The target is the putative HTH-type transcriptional regulator AnsR from Brochothrix, possibly just one domain of it.

Target sequence: MEILKSLRQTTKLRQVDIANALGIARTTYAMYETGQRTPDKDMLMKLASFFEVSVDYLIGYESTPIEMSHLAENDLLDWYRLLPEADPADLQKLKKIWDIIKED

Starting nanobody, numbered sequentially like the target: QVQLQESGGGLVQAGGSLRLSCAASGTIFSIGHSGWYRQAPGKERELVAGIFNGVGTNYADSVKGRFTISRDNAKNTVYLQMNSLKPEDTAVYYCAVSLRGGGRPGGPVFYWGQGTQVTVSS

Predicted structure:
């Protein structure tokens, strides 16, 4: 899976670092990158979790939903994608501000 | 900007214990993956212990049963409890963390501490 090599290179981790994180041999991970071995379902889920991507993205089935394209066009998509990880207290403050804005 | 501050290293007798701490600051993001690595002089960096979200917690075979990694998400702090220390554990210990939700499309971005020296005398 060439996508795994690209994802690893961006993290600047070595193959052995990722293999250790997954609890597998470095050679097994290297074979996933080259396509000599196909990850099973459980391994795909671990790879997706490690790289913080969807399984769909790993297997090449991911697309941005059309209803979210206006966020990308207005430079809001990266900001939107951070919200699920934000402090719940901050999200509650943002919601209060949003409710005030929408009353107009 | 994420800044990592390691503490808790030093000189200890064989059989002793140390607790390393790694506090992340300068961010409102949550920690994603976290780990401790070590590098002895003339050797390559190796993973000692890691908490890998959605994957698991892994230890180097040489430290299993002696070291315990833990994390306090409220304080954005990662710990390494090191018991039954051996001279072979002597190294510079590095904290590494990634931020949850960062690095799109490039995956998680890892930040590294400057390292703390652990020296175990025989």
């Amino acid at each position: 899976m060439e996508i795994l090599k690209s994802l690893r290179q961006t993290t600047k981790l070595r193959q052995v670092d990722i293999a250790n994180a997954l609890g597998i041999a470095r050679t097994t991970y290297a074979m996933y990158e080259t396509g000599q071995r196909t990850p099973d379902k459980d391994m795909l889920m671990k790879l997706a979790s490690f790289f913080e991507v969807s399984v769909d993205y790993l297997i090449g089935y991911e697309s941005t939903p059309i209803e979210m394209s206006h966020l990308a066009e207005n430079d809001l998509l990266d900001w939107y994608r951070l919200l699920p990880e934000a402090d719940p207290a901050d999200l509650q403050k943002l919601k209060k501000i949003w409710d005030i804005i929408k009353e107009d | 900007q994420v800044q990592l501050q390691e503490s808790g290293g030093g000189l200890v007798q064989a059989g002793g214990s140390l607790r390393l701490s790694c506090a992340a600051s300068g961010t409102i993001f949550s920690i994603g993956h976290s780990g401790w690595y070590r590098q002895a002089p003339g050797k390559e960096r190796e993973l000692v212990a890691g908490i890998f979200n959605g994957v698991g917690t892994n230890y180097a075979d040489s430290v299993k049963g002696r070291f315990t990694i833990s994390r306090d998400n409220a304080k954005n702090t990662v710990y390494l409890q090191m018991n039954s220390l051996k001279p072979e554990d002597t190294a510079v210990y590095y904290c590494a963390v990634s931020l949850r939700g960062g690095g799109r499309p490039g995956g998680p971005v890892f930040y590294w501490g400057q390292g703390t020296q652990v020296t175990v005398s025989s």

All structures and binding effects described here are inferred by calculation, and none has been measured.

The first mutant changes valine 55 to threonine in CDR2, with leucine 99 to glycine and glycine 101 to phenylalanine in CDR3. Predicted binding is sharply reduced, and the starting design remains the parent. Val55 rests against target Leu22, Lys46 and Phe50, a largely nonpolar patch that may not suit a hydroxyl. The mutant has no reliable pose, however, so the cause cannot be located.

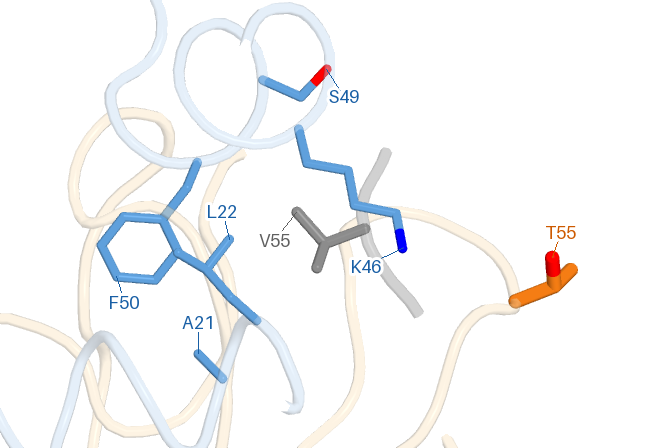
Valine 55 to threonine, overlaid on the parent's pose near target Leu22, Lys46 and Phe50, with the old side chain gray, the new one orange and the target blue. Only one of the repeated predictions is pictured each time, with dashes for its possible hydrogen bonds; the text counts only contacts that most of the models share.

Changing arginine 100 to lysine, proline 105 to leucine and phenylalanine 110 to asparagine, all in CDR3, is strongly disfavored by the calculation. In the parent, Arg100 forms a salt bridge with target Glu85, and Phe110 lies against target Leu13. Lysine keeps the charge while asparagine gives up the ring, making position 110 a plausible suspect, but no dependable pose emerges to confirm it.

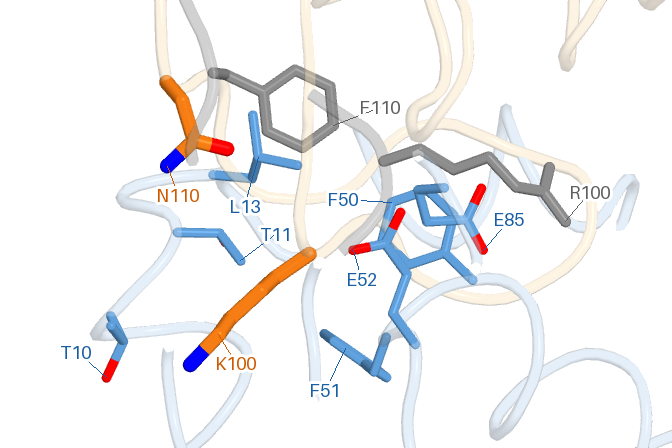
Arginine 100 to lysine and phenylalanine 110 to asparagine, overlaid on the parent's pose near target Leu13 and Glu85.

With proline 108 to valine and phenylalanine 110 to tyrosine in CDR3, the predicted effect is negative. The original residues cover target Thr11, Phe51 and Leu13. Tyrosine may bring an unwelcome hydroxyl to this surface, though the mutant's placement is too uncertain to tell.

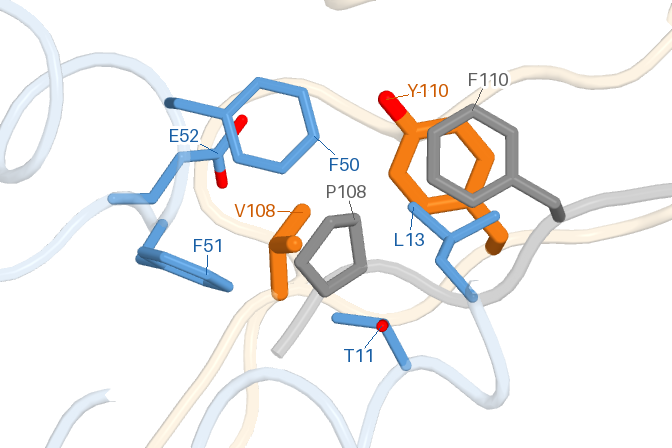
Proline 108 to valine and phenylalanine 110 to tyrosine, with target Thr11, Leu13 and Phe51.

Glycine 32 to serine in CDR1, together with asparagine 58 to arginine in CDR2, is predicted to strengthen binding, and this mutant becomes the parent. Ser32 hydrogen bonds to target Glu52, which glycine only grazed. Asn58 bonded to the backbone of target Asn20 and Ala21; the longer Arg58 keeps the Asn20 bond and lies along target Ala21 and Gly23. Either the new hydroxyl or the added packing could account for the gain.

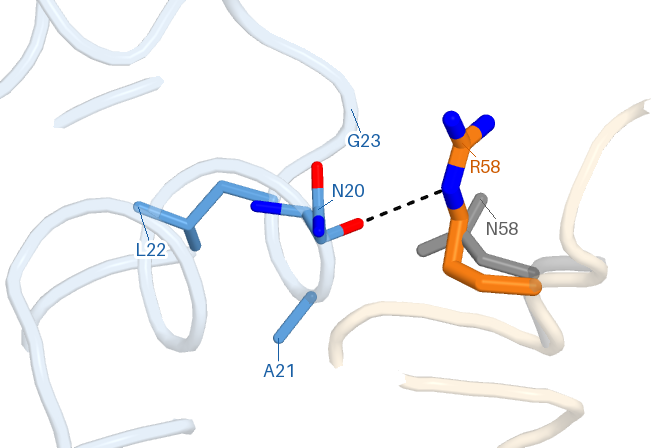
Asparagine 58 to arginine, with target Asn20, Ala21 and Gly23.

Isoleucine 28 to leucine in CDR1 and glycine 107 to leucine in CDR3 together reduce predicted binding. Both positions were marginal to the interface, and neither leucine finds a lasting contact. Binder Gly106 loses its backbone hydrogen bond to target Thr10, and Phe110 leaves target Thr11. Although Pro108 now reaches target Glu52, the added bulk may be disturbing the loop.

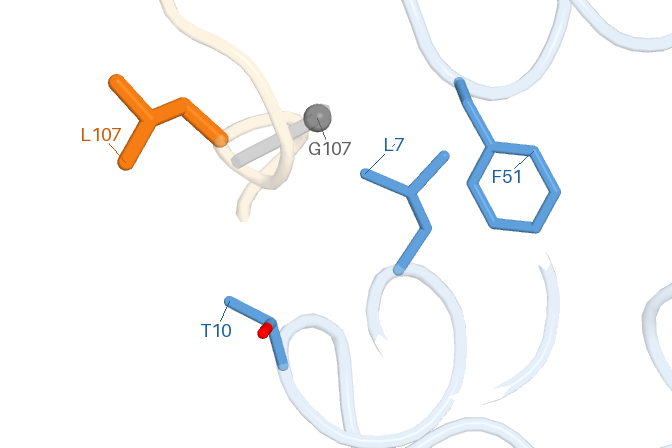
Glycine 107 to leucine, with target Leu7, Thr10 and Phe51.

The calculation disfavors valine 55 to phenylalanine and arginine 58 to isoleucine in CDR2, combined with phenylalanine 110 to tryptophan in CDR3. Phe55 keeps valine's partners and adds target Ser49, but Ile58 cannot make the side-chain hydrogen bond to target Asn20. Trp110 retains target Thr11 while losing Leu13 and Phe50. In the framework, Arg45 loses its salt bridge to target Asp17, and Leu47 leaves Asn20. New packing elsewhere apparently does not compensate.

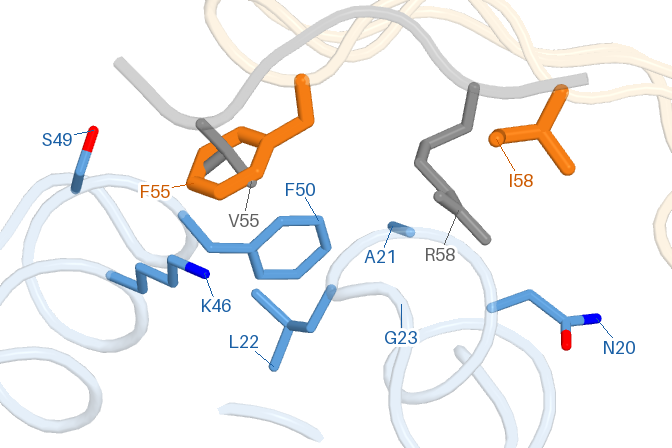
Valine 55 to phenylalanine and arginine 58 to isoleucine, with target Asn20, Ala21, Ser49 and Phe50.

Arginine 100 to isoleucine with glycine 106 to asparagine, both in CDR3, is predicted to weaken binding. Uncharged Ile100 cannot maintain the salt bridge to target Glu85. Asn106 lacks glycine's backbone bond to target Thr10 and merely brushes target Leu7 and Tyr57. The pose also moves, and either loss could contribute.

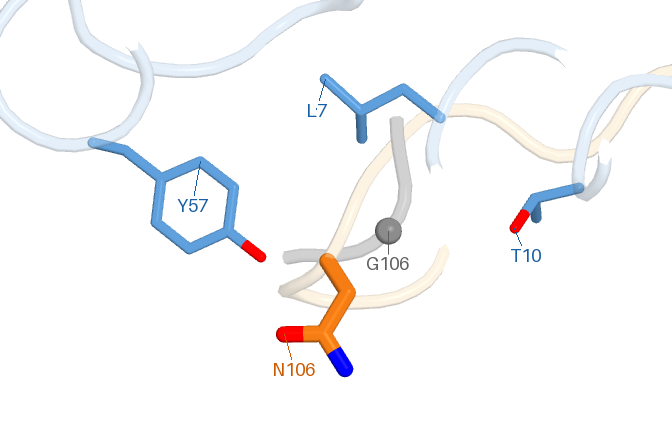
Glycine 106 to asparagine, with target Leu7, Thr10 and Tyr57.

For arginine 104 to glutamine and proline 108 to leucine in CDR3, predicted binding is improved, and both are carried forward. Position 104 gives up its contact with target Asp78 and only skims target Glu52. Leu108 keeps proline's contact with target Thr11 and trades Phe51 for Phe50. Its longer nonpolar side chain may fit this surface better, though its effect is not isolated. The gain comes despite losing the bond from binder Gly106 to target Thr10.

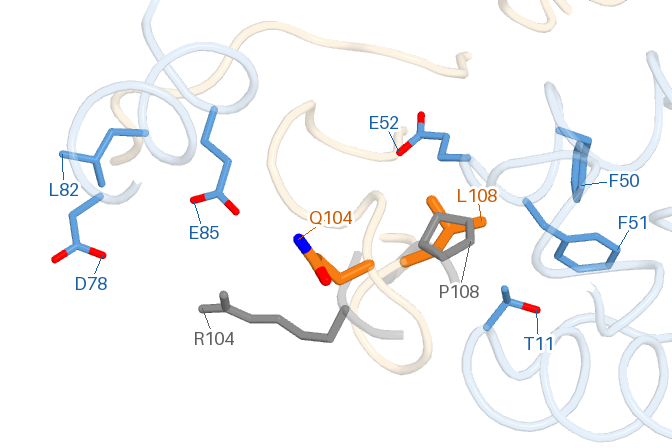
Proline 108 to leucine and arginine 104 to glutamine, with target Thr11, Phe50, Phe51 and Asp78.

The predicted effect of phenylalanine 52 to isoleucine in CDR2 and glycine 107 to histidine in CDR3 is negative. Ile52 still meets target Ala21 and Phe50, and His107 presses on target Thr10, which glycine hardly reached. The binder moves, restoring the bond from Arg58 to target Asn20 but drawing Val55 off Phe50. Poorer coverage of that ring is a possible cause.

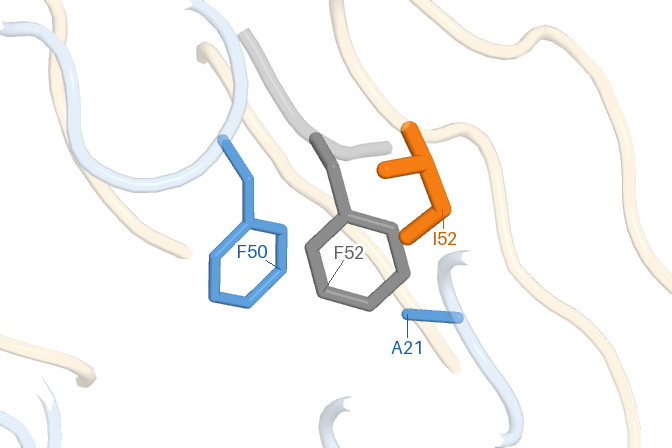
Phenylalanine 52 to isoleucine, with target Ala21 and Phe50.

Histidine 33 to asparagine in CDR1, valine 55 to isoleucine in CDR2 and glycine 102 to alanine in CDR3 are jointly favored by the calculation, giving a new parent. Like histidine, Asn33 contacts target Phe50 and hydrogen bonds to its backbone. Ile55 extends valine's nonpolar contacts to target Ala21, while position 102 stays out of contact. In the adjusted pose, binder Asn53 settles against target Ser49 and bonds to its backbone, and Arg58 regains its bond to target Asn20. A closer fit of CDR2 probably contributes.

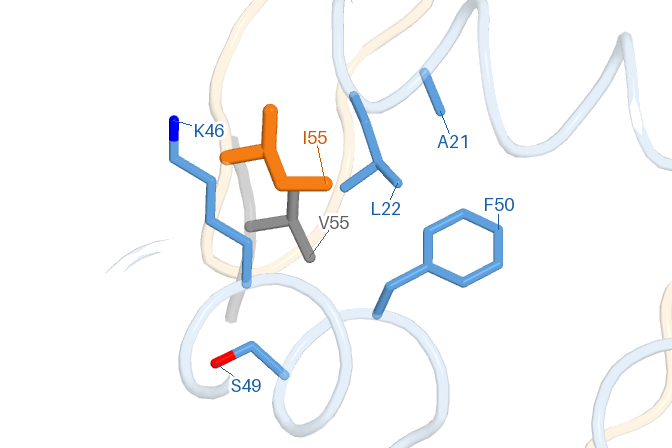
Valine 55 to isoleucine, with target Ala21, Leu22, Lys46 and Phe50.

Arginine 58 to glutamate in CDR2, paired with leucine 108 to phenylalanine in CDR3, is predicted to weaken binding greatly. Glu58 all but leaves target Asn20 and Ala21, and a carboxylate cannot donate a hydrogen bond to a backbone carbonyl. Phe108 adds target Phe50 to the partners leucine has in this parent, but may crowd its neighbors: Phe110 loses target Thr11 and Phe50, and Gly101 loses its backbone bond to target Glu52.

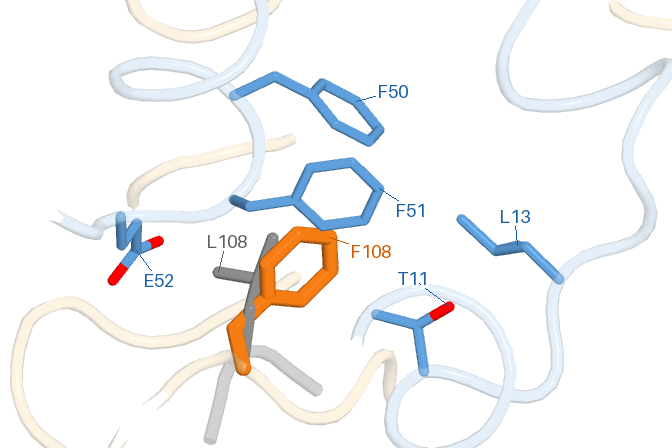
Leucine 108 to phenylalanine, with target Thr11, Phe50, Phe51 and Glu52.

Predicted binding is reduced by asparagine 53 to leucine in CDR2 with glycine 106 to asparagine in CDR3. Leu53 lies against target Ser49 and Glu52, but has no amide for the hydrogen bond to Ser49. Asn106 only grazes target Thr10, and the pose changes. The missing bond may matter, although Asn106 has now appeared in two disfavored mutants.

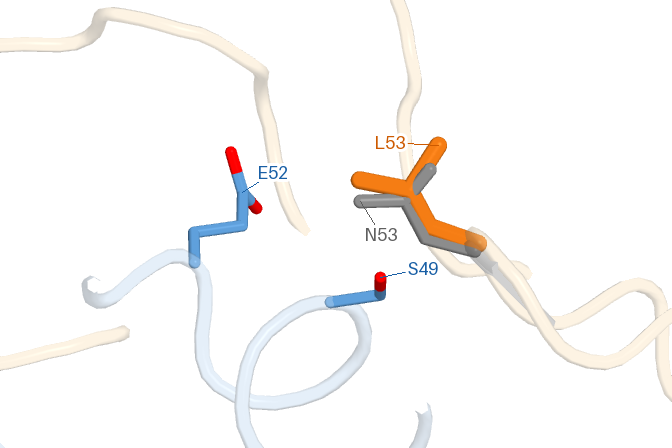
Asparagine 53 to leucine, with target Ser49 and Glu52.

Asparagine 33 to serine in CDR1, asparagine 53 to tyrosine in CDR2 and glycine 103 to aspartate in CDR3 have a strongly negative predicted effect. Ser33 disengages from target Phe50, Tyr53 leaves target Ser49 for Glu52, and Asp103 finds no stable partner. As the binder repositions, Arg58 and Gly101 lose their hydrogen bonds too. A new salt bridge from Arg100 to target Glu52 does not appear to offset these losses.

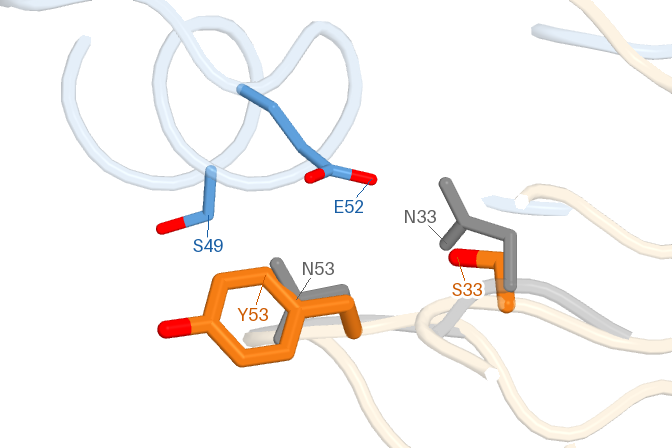
Asparagine 53 to tyrosine and asparagine 33 to serine, with the parent overlaid on the mutant's pose near target Ser49 and Glu52.

Asparagine 33 to serine in CDR1, this time with glycine 106 to histidine in CDR3, is heavily disfavored by the calculation. Ser33 again loses target Phe50, and binder Asn53 no longer lies against target Ser49. His106 makes only a glancing contact with target Thr10. The repeated loss suggests that serine is too short to reach the Phe50 backbone.

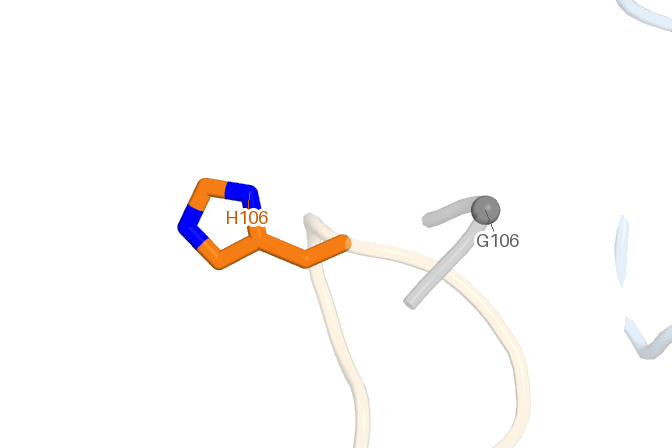
Glycine 106 to histidine, with the parent overlaid on the mutant's pose and no target residue near enough to draw.

Changing asparagine 33 to methionine in CDR1, with leucine 99 to asparagine and glycine 106 to isoleucine in CDR3, greatly reduces predicted binding. Methionine lacks a donor for the bond to target Phe50, and isoleucine may stiffen a loop that passes near target Leu7 and Tyr57. Without a trustworthy pose, both explanations remain conjecture.

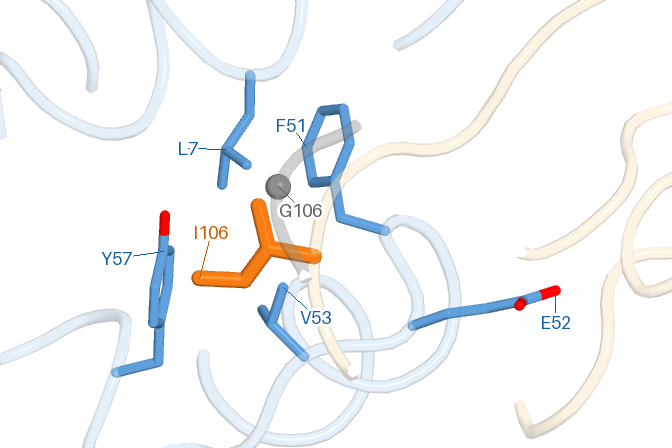
Glycine 106 to isoleucine, overlaid on the parent's pose near target Leu7, Val53 and Tyr57.

Asparagine 33 to tyrosine in CDR1, asparagine 53 to tyrosine in CDR2 and leucine 99 to arginine in CDR3 are predicted to weaken binding severely. Large rings replace the compact amides that bond to target Phe50 and Ser49, and may not fit so near the backbone. Leu99 had little contact to lose. The calculation settles on no pose, leaving the cause unresolved.

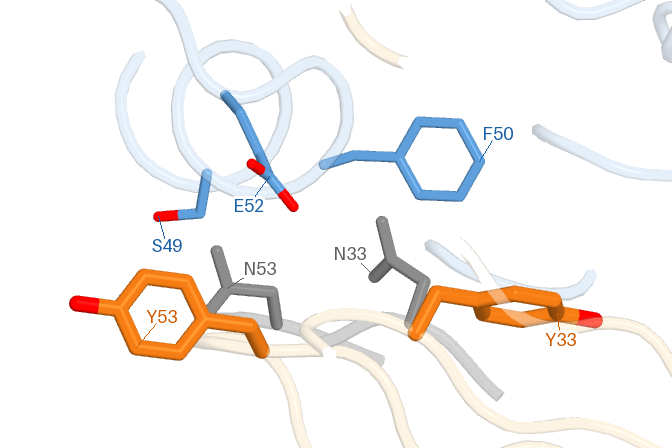
Asparagines 33 and 53 to tyrosine, with target Ser49, Phe50 and Glu52.

The best design overall is the current parent, carrying Ser32, Asn33, Ile55, Arg58, Ala102, Gln104 and Leu108. Its predicted binding is much improved over the start, and its interface is modelled with confidence.

Final sequence: QVQLQESGGGLVQAGGSLRLSCAASGTIFSISNSGWYRQAPGKERELVAGIFNGIGTRYADSVKGRFTISRDNAKNTVYLQMNSLKPEDTAVYYCAVSLRGAGQPGGLVFYWGQGTQVTVSS

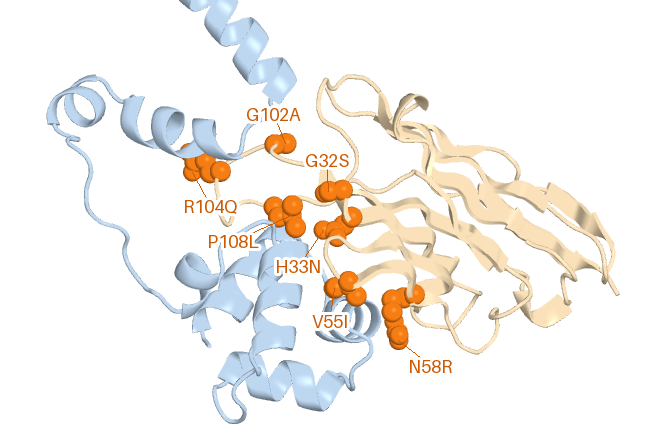
The final complex, with the target pale blue, the binder pale orange and the substituted side chains as orange spheres.

The predictions favor a binder that surrounds target Phe50 with nonpolar side chains. Phe52 and Ile55 cover it from CDR2 along with target Ala21, while Leu108 and Phe110 in CDR3 cover the neighboring target Thr11, Leu13 and Phe51. Hydrogen bond donors line this patch: Asn33, Asn53 and Arg58 meet the backbone of target Phe50, Ser49 and Asn20, respectively, and Ser32 and the Gly101 backbone meet target Glu52. Framework Glu44 and Arg45 pair with target Arg14 and Asp17 and remain untested by substitution.

The calculations argue against removing the donors at binder positions 53 and 58, against serine, methionine or tyrosine at 33, against replacing either Phe52 or Phe110, and against adding side chains at Gly106 and Gly107. Every mutant combines substitutions, so these preferences are inferred from patterns and none is established alone.